A nanobody against a bacterial DUF5615 domain-containing protein

An arginine sits on a strand near the end of our target, a bacterial DUF5615 domain-containing protein, and a nanobody lays its CDR3 loop alongside that strand. A structure prediction model supplies every structure and binding outcome here, and nothing has been measured.

The target sequence: MRILLDEDIPIRFRLHFQKEVNVETVEYRGWKGLKNGALLYAAQEHFDVLVTMDNNIPDQQPLQRFKLSVVILRAPSKRLEDLLKLMPELESILSGLQVGQAVRIYPPE

The starting nanobody, numbered sequentially along its chain: DVQLVESGGGLVQPGGSLRLSCAASGDTFRIIKTGWYRQAPGKQRELVATITSGGILRYADSVKGRFTISRDNAKNTVYLQMNSLRPEDTAVYYCNAEARLTRYVNVDYWGQGTLVTVSS

This is the structural model for those sequences.
């Protein structure tokens, strides 16, 4: 499984995956600043999952037309410590993602 | 899984009315929010109205006072009553449902869309 981290995800988030997955960042790919449609179009040929904090992507983009899934992290901030609270649930759902699906993950309370 | 089927679209004159229906089937007990979105030609899809399982309503500013979202739980159907229609309301209207997958994870479902054309 090939995972792309959007530019709003701290780069160090990549280092905390426990499962054997291939994780890259938008910055490493040179795609920083691409608008959501352009990002999805570029990413779908190289990745299976986009991980982002942009809650608007599923509303604006008809994800059914794309060959990847989108996971939206609904963390209280962009801080690594807040995002890491979502990692267990993120890793638990990876195997069940359907192509073109959007999934929202909320912090445990 | 949840399936959504929209109906009620058509051609109507400015100032007219239409009622859209979104029928839900499958695991409908998991739905926590249902809504209507629309996409006009050459534009991004935009929110029109939502209703939560608790009955909280929200509307886009452009439709407030003209559109009403409602729900019939016995039929698992959400309606959009559209009054005082304008040419700028012309779009494909999509039903969306946000459903609980786990305690911390929600998933989106979308219908195929129903076309509304407002034209003289």
């Amino acid at each position: 499984m090939r995972i792309l981290l959007d530019e709003d995800i701290p780069i160090r988030f990549r280092l905390h995956f426990q499962k054997e997955v291939n994780v890259e960042t938008v910055e490493y790919r040179g795609w920083k600043g691409l608008k959501n449609g352009a990002l999805l179009y570029a990413a779908q040929e190289h990745f299976d999952v986009l991980v982002t904090m942009d809650n608007n992507i599923p509303d604006q983009q008809p994800l059914q037309r794309f060959k990847l899934s989108v996971v939206i992290l609904r963390a209280p901030s962009k801080r690594l410590e807040d995002l890491l609270k979502l990692m267990p649930e993120l890793e638990s759902i990876l195997s069940g993602l359907q192509v073109g699906q959007a999934v929202r993950i909320y912090p445990p309370e | 899984d949840v399936q959504l089927v929209e109906s009620g679209g058509g051609l109507v004159q400015p100032g007219g009315s239409l009622r859209l229906s979104c029928a839900a089937s499958g695991d409908t007990f998991r739905i926590i929010k249902t809504g209507w979105y629309r996409q006009a030609p050459g534009k991004q899809r935009e929110l029109v109205a939502t209703i939560t399982s608790g009955g909280i309503l929200r509307y886009a500013d452009s439709v407030k006072g003209r559109f009403t979202i409602s729900r019939d739980n016995a039929k698992n159907t959400v309606y959009l009553q559209m009054n005082s229609l304008r040419p700028e309301d012309t779009a494909v209207y999509y039903c969306n449902a946000e459903a609980r997958l786990t305690r911390y994870v929600n998933v989106d479902y979308w219908g195929q869309g129903t076309l509304v054309t407002v034209s003289s």

That arginine is the target's Arg104. Binder positions 104, 106 and 108 form backbone hydrogen bonds with target Tyr106, Arg104 and Ala102, respectively. Nearby, CDR3 reaches the target's helical Glu89 and Ile93, while the framework rests against target Asp59 and Gln60. We compare each candidate with the template, the best design so far.

Binding after Asp108Trp is predicted to be much weaker. The binder's aspartate forms a salt bridge with target Arg104, although it also lies near the like charge of target Asp59. With tryptophan, no reliable bound arrangement emerges, so we can only suspect that the double ring is too bulky.

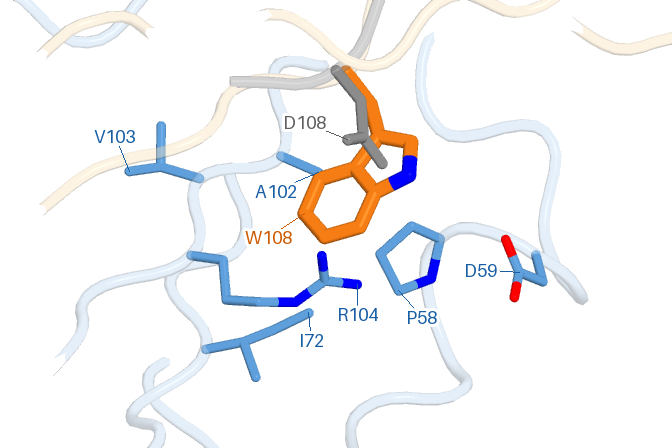
Asp108Trp near target Pro58, Asp59, Ala102 and Arg104, with the old side chain gray, the new one orange and target residues blue. Dashes in these pictures mark polar contacts in a single prediction; a bond that most other predictions lack is treated as absent in the text.

The Asp108Leu variant is a stronger predicted binder than the template. Leucine gives up the salt bridge but keeps the backbone bond to target Ala102, and it nestles against that residue, Pro58 and Arg104. Nonpolar packing and relief from repulsion by Asp59 apparently outweigh the lost charge pair. We carry Leu108 forward.

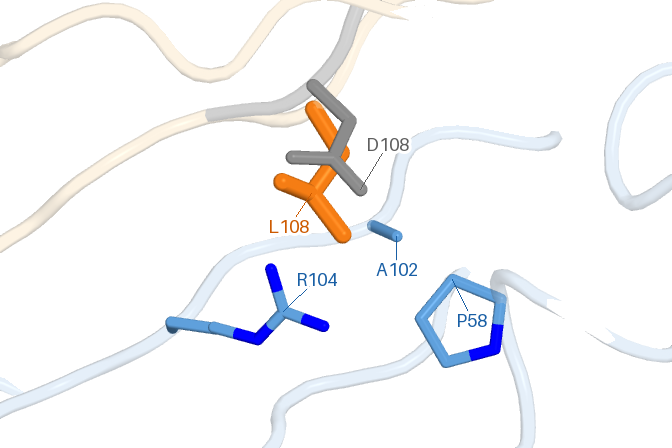
Asp108Leu beside target Pro58, Ala102 and Arg104.

For Tyr104Leu/Leu108Tyr, the prediction is that binding goes down. Leucine at binder position 104 lies against target Glu89 and Pro108, as tyrosine does. The new tyrosine at 108 adds a hydrogen bond to target Arg104, but binder Glu98 loses its bond to target Tyr106, and binder Val105 leaves target Ile93. The ring may unsettle its neighbors, though we cannot separate the two substitutions.

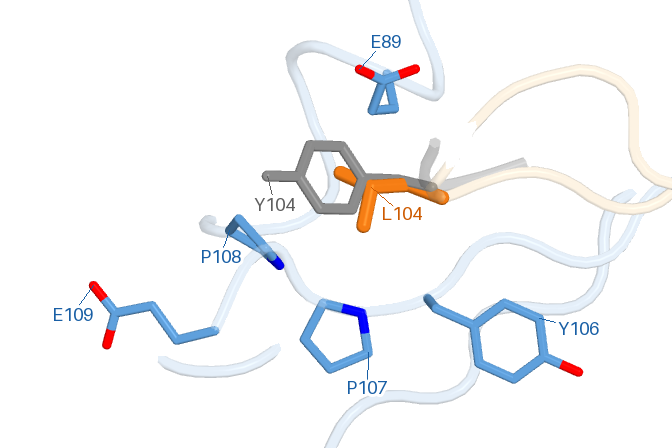
Tyr104Leu among target Glu89, Tyr106 and Pro108.

With Lys33Glu/Ile56Thr/Asn106Gly in place, the modelled binder plausibly holds the target better. Positions 33 and 56, in CDR1 and CDR2, make no lasting contact. Glycine keeps the backbone bond to target Arg104 and gives up asparagine's contact with target Tyr106, against which binder Glu98 now settles. Glycine may be making room, but it shares the result with the other substitutions. All three enter the template.

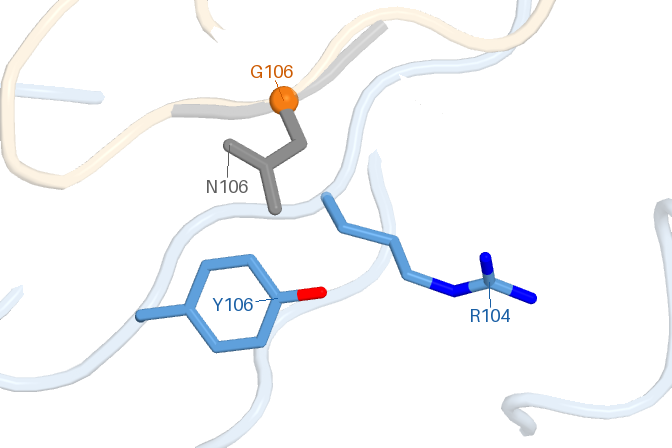
Asn106Gly beside target Arg104 and Tyr106.

Once Tyr104Leu/Val105Trp is introduced, the predicted interaction weakens. Binder position 104 keeps its contacts. Tryptophan extends beyond valine's partners, target Glu89 and Ile93, to reach Val103 and Ile105, while binder Thr102 loses its hydrogen bond to Glu89. Perhaps the larger side chain displaces the loop; either way, touching more of the target does not pay here.

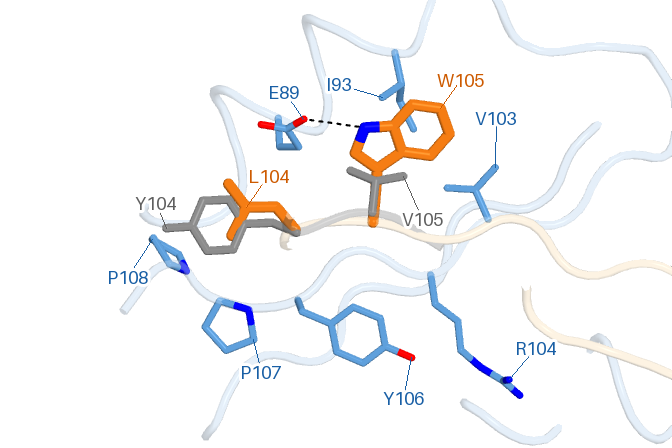
Tyr104Leu/Val105Trp with target Glu89, Ile93, Val103 and Pro108.

With Arg58Lys/Gly106Asn/Leu108Asp applied, binding is expected to be greatly reduced. Binder position 58, in CDR2, has no stable contact. The other two substitutions restore starting residues, so Asn106 meets target Tyr106 again and Asp108 returns near target Asp59. Binder Glu98 loses both its packing on Tyr106 and the salt bridge it makes with target Arg104 in the template. The two reversions may be crowding it out.

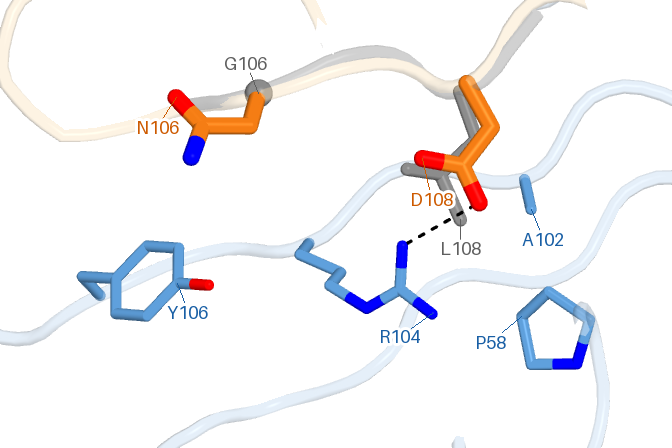
Leu108Asp and Gly106Asn with target Pro58, Ala102, Arg104 and Tyr106.

Binding after Arg103Thr/Val105Ile/Leu108Phe is computed to be weaker. The binder's new Thr103 only grazes target Tyr106, and its Ile105 keeps target Ile93 but lets go of Glu89. Phenylalanine finds the same partners as leucine, while binder Thr102 loses its bond to Glu89. Again a ring at 108 accompanies a loss, although it is not tested alone.

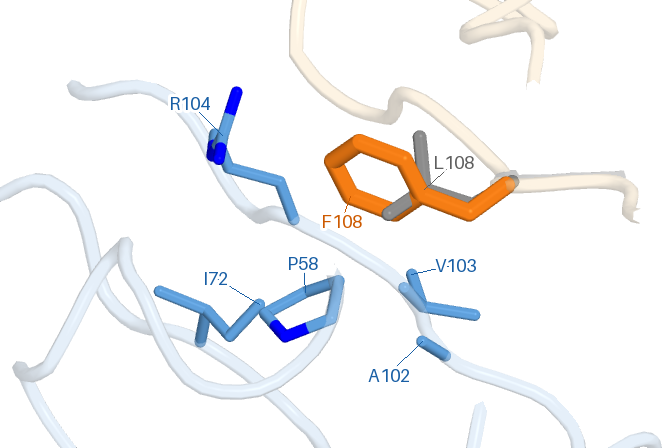
Leu108Phe near target Pro58, Ala102 and Arg104.

The Phe29Ser/Tyr104Leu variant is predicted to bind more strongly than the template. Binder position 29, in CDR1, has no persistent contact before or after. Leucine at 104 preserves the packing on target Glu89 and Pro108 and the backbone bond to target Tyr106. The contacts do not explain the gain, but it suggests that the earlier losses with Tyr104Leu owe more to its companions. We keep both substitutions.

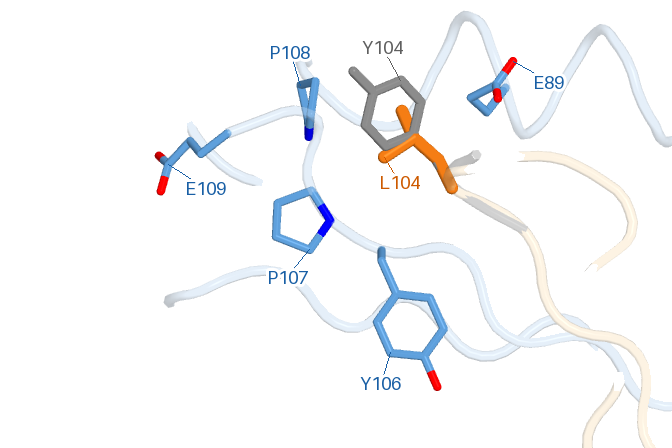
Tyr104Leu with target Glu89, Tyr106 and Pro108.

The computed call for Leu108Pro is that binding is sharply down. Proline still touches target Ala102, but loses the backbone bond to it and the packing on target Pro58 and Arg104. Binder Val105 and Val107 also slip off target Ile93 and Gln101. Proline has no backbone NH to donate, which probably undoes this end of the strand pairing.

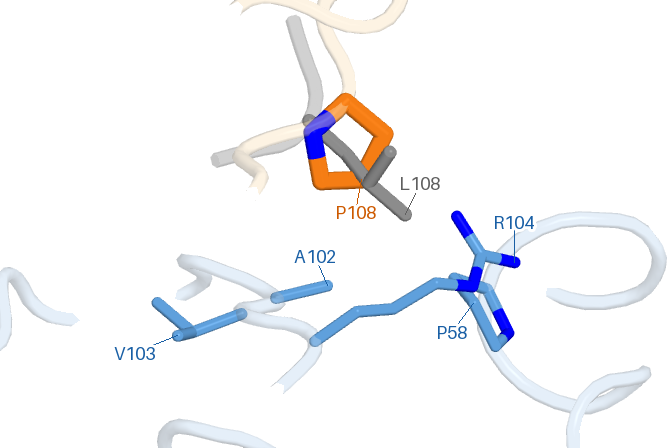
Leu108Pro beside target Pro58, Ala102 and Arg104.

With Leu101Gln/Leu104Tyr/Gly106Thr in place, the binder plausibly binds worse, going by the prediction. Binder position 101 merely brushes target Ile93 either way, and tyrosine at 104 repeats leucine's contacts. Threonine leans on target Tyr106, and binder Glu98 stops doing so. This echoes the asparagine, as though Glu98 and a side chain at binder position 106 compete for one ring.

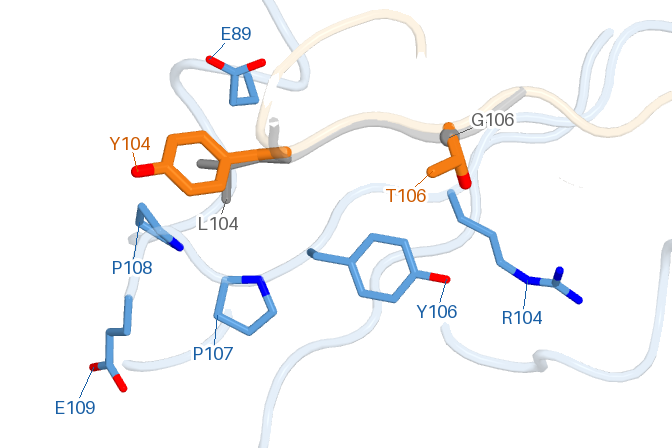
Leu104Tyr and Gly106Thr with target Glu89, Arg104, Tyr106 and Pro108.

Once Leu104Arg/Leu108Asp is introduced, the modelled interaction weakens greatly. The arginine adds a salt bridge to target Glu89 and hydrogen bonds to the backbone of target Lys85 and Tyr106. Aspartate, however, trades leucine's packing for a salt bridge with target Arg104, close to Asp59, and binder Glu98 loses its own bridge. That happens here with binder Gly106 still present, hinting that the two acids compete for Arg104.

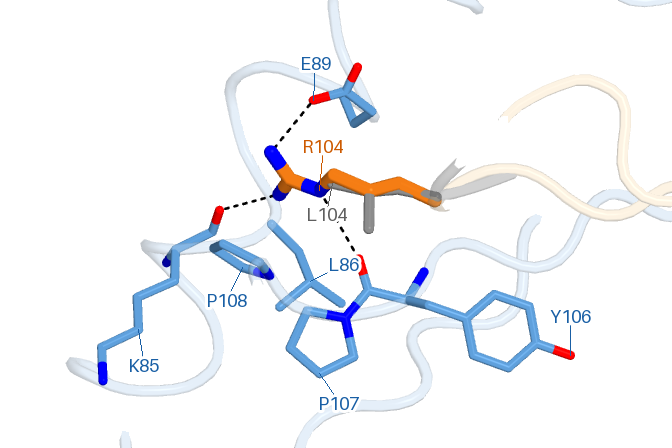
Leu104Arg among target Lys85, Glu89, Tyr106 and Pro108.

With Leu104Arg/Val107Lys applied, predicted binding is reduced. The arginine again reaches the target backbone at Lys85, this time without bridging to Glu89. Lysine lies against target Gln101 as valine does, and binder Gln44 loses touch with target Gln60. Neither new charge gains an acidic partner, which may leave the cost of shedding water unpaid.

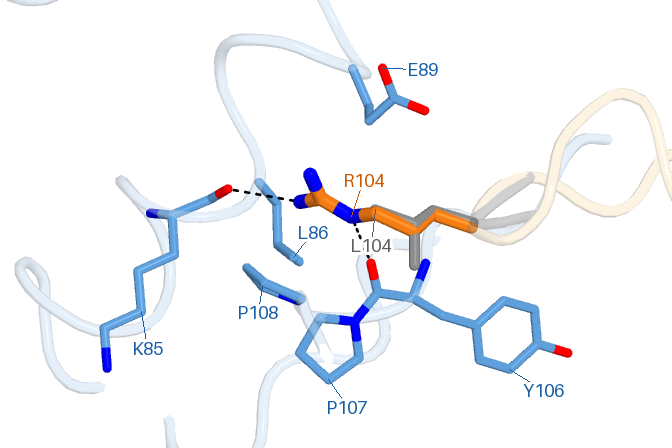
Leu104Arg near target Lys85, Glu89 and Tyr106.

Binding after Glu98Tyr/Leu104Tyr is expected to be far weaker. No dependable complex is predicted, so we have no new contacts to read. Tyrosine at binder position 104 is accommodated in earlier templates, which points suspicion at the loss of Glu98. That glutamate pairs with target Arg104 and both hydrogen bonds to and rests on target Tyr106, and a neutral ring cannot replace its charge.

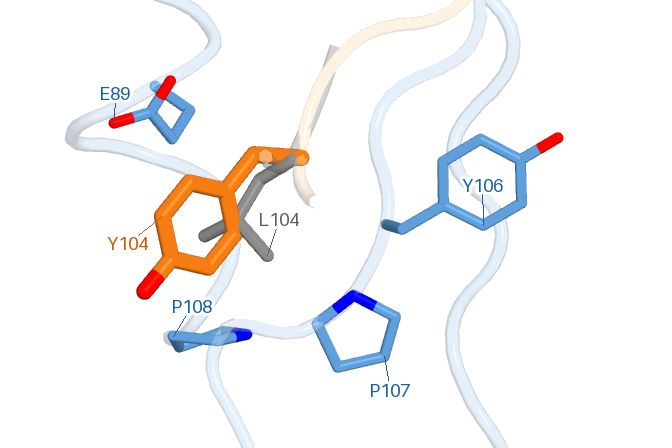
Leu104Tyr with target Glu89, Tyr106 and Pro108.

The Leu104Tyr/Gly106Asn/Leu108Asp variant is a much weaker binder than the template in the prediction. It restores the starting CDR3. The backbone pairing survives, but the binder's Asn106 takes up target Tyr106 and its Asp108 takes up target Arg104, beside Asp59. Binder Glu98 again loses its packing and salt bridge. The substitutions retained outside CDR3 evidently cannot sustain the gain by themselves.

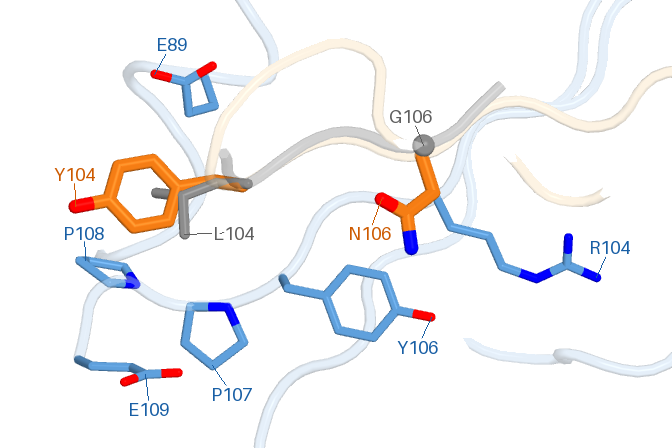
Leu104Tyr and Gly106Asn among target Glu89, Arg104, Tyr106 and Pro108.

For Glu98Asp/Thr102Ser, the call is a steep fall in predicted binding. Each side chain loses just one carbon. Aspartate still hydrogen bonds to target Tyr106 but no longer packs on it or pairs with target Arg104, and serine scarcely reaches target Glu89, threonine's hydrogen bond partner. Binder Arg45 also loses its bonds to the target backbone at Pro58, Asp59 and Gln61. Reach seems to matter, though either substitution could be responsible.

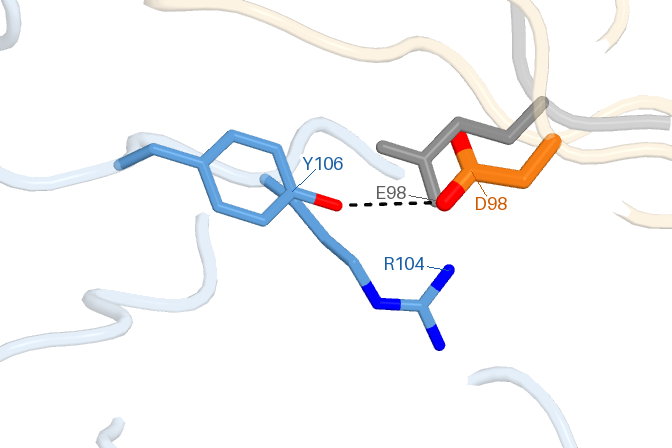
Glu98Asp beside target Arg104 and Tyr106.

With Thr56Ile/Leu104Tyr/Gly106Asn in place, the modelled binder plausibly binds far worse. Binder position 56 remains without steady contact, and 104 and 106 keep the same partners. The main change is in the framework, where Arg45 again releases the target backbone. Local contacts do not explain so large a drop, but it shows that these reversions are costly together even with binder Leu108 retained.

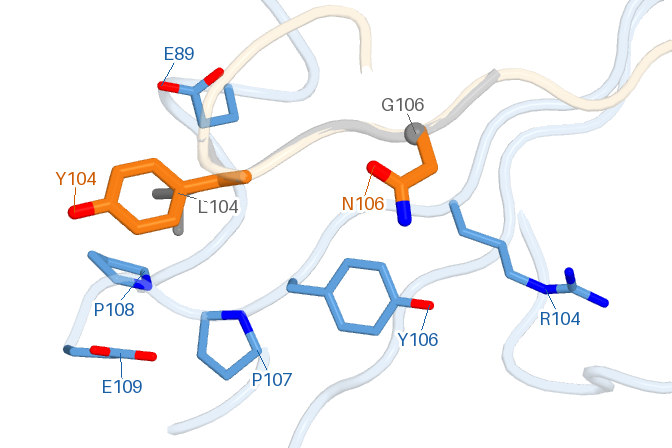
Leu104Tyr and Gly106Asn near target Glu89, Arg104, Tyr106 and Pro108.

Once Gly106Asp is introduced, the computed interaction weakens. Aspartate keeps the backbone bond to target Arg104 but forms no salt bridge with it. Instead it rests on target Tyr106, and binder Glu98 loses that packing. Binder Trp110 gains a hold on target Pro58 as binder Arg45 loses one. This lone substitution is our cleanest evidence for glycine at this position.

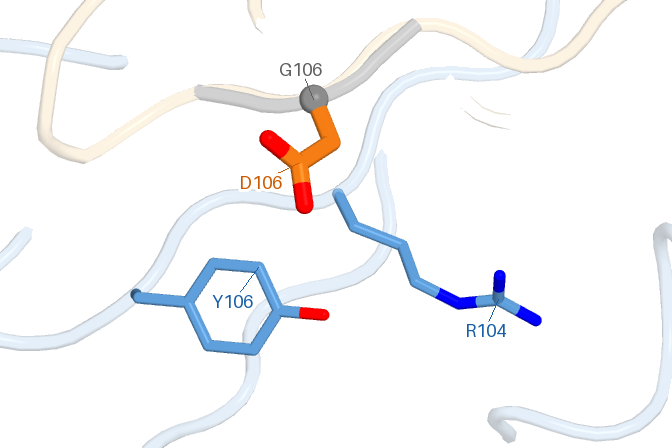
Gly106Asp beside target Arg104 and Tyr106.

With Val105Tyr applied, binding is expected to be markedly reduced. Tyrosine keeps valine's contacts with target Glu89 and Ile93 and adds Val103, while binder Arg45 loses its bond to the backbone of target Gln61. Those modest shifts hardly account for the loss. Taken with the tryptophan result, it suggests that this space between helix and strand is too shallow for a ring.

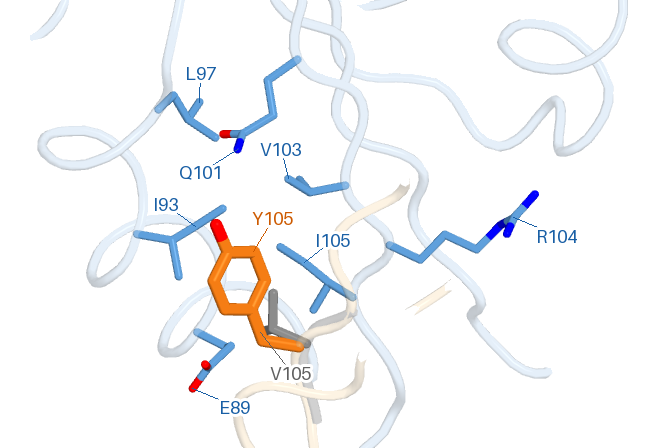
Val105Tyr among target Glu89, Ile93 and Val103.

The best design overall therefore carries Phe29Ser/Lys33Glu/Ile56Thr/Tyr104Leu/Asn106Gly/Asp108Leu. It is predicted to bind far better than the starting nanobody, with a confidently modelled interface.

Its sequence: DVQLVESGGGLVQPGGSLRLSCAASGDTSRIIETGWYRQAPGKQRELVATITSGGTLRYADSVKGRFTISRDNAKNTVYLQMNSLRPEDTAVYYCNAEARLTRLVGVLYWGQGTLVTVSS

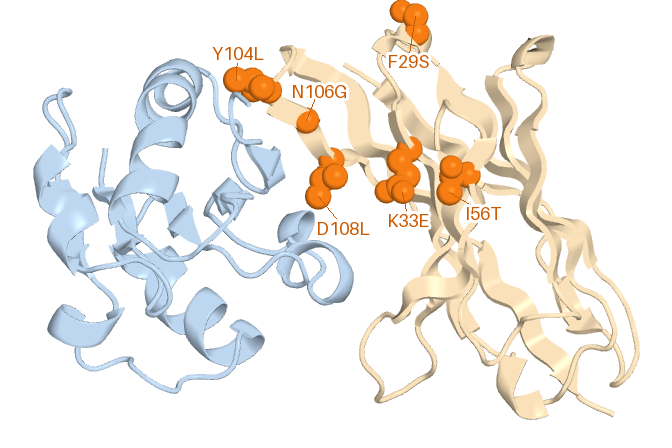
The whole final complex, with the target pale blue, the binder pale orange and side chains that differ from the start as orange spheres.

So what does this target want? The predictions favor a CDR3 that pairs its backbone with the target strand through binder positions 104, 106 and 108. At 108 they favor leucine, a medium nonpolar side chain against target Pro58, Ala102 and Arg104. At 106 they favor glycine, apparently leaving binder Glu98 free to engage target Arg104 and Tyr106. A compact valine suits 105, against target Ile93, and leucine suits 104, although its benefit is never isolated. Around this core, the favored design keeps its Thr102 on target Glu89, its Val107 on target Gln101, and its framework Tyr37, Gln44, Arg45 and Trp110 on the target stretch from Pro58 to Gln61.

The predictions argue against aspartate or proline at binder position 108, rings at 105 or 108, and the polar side chains tried at 106. Less firmly, they discourage replacing Glu98 or adding positive charge at 104 or 107. On this surface, they favor a close fit over added bulk or extra charge pairs.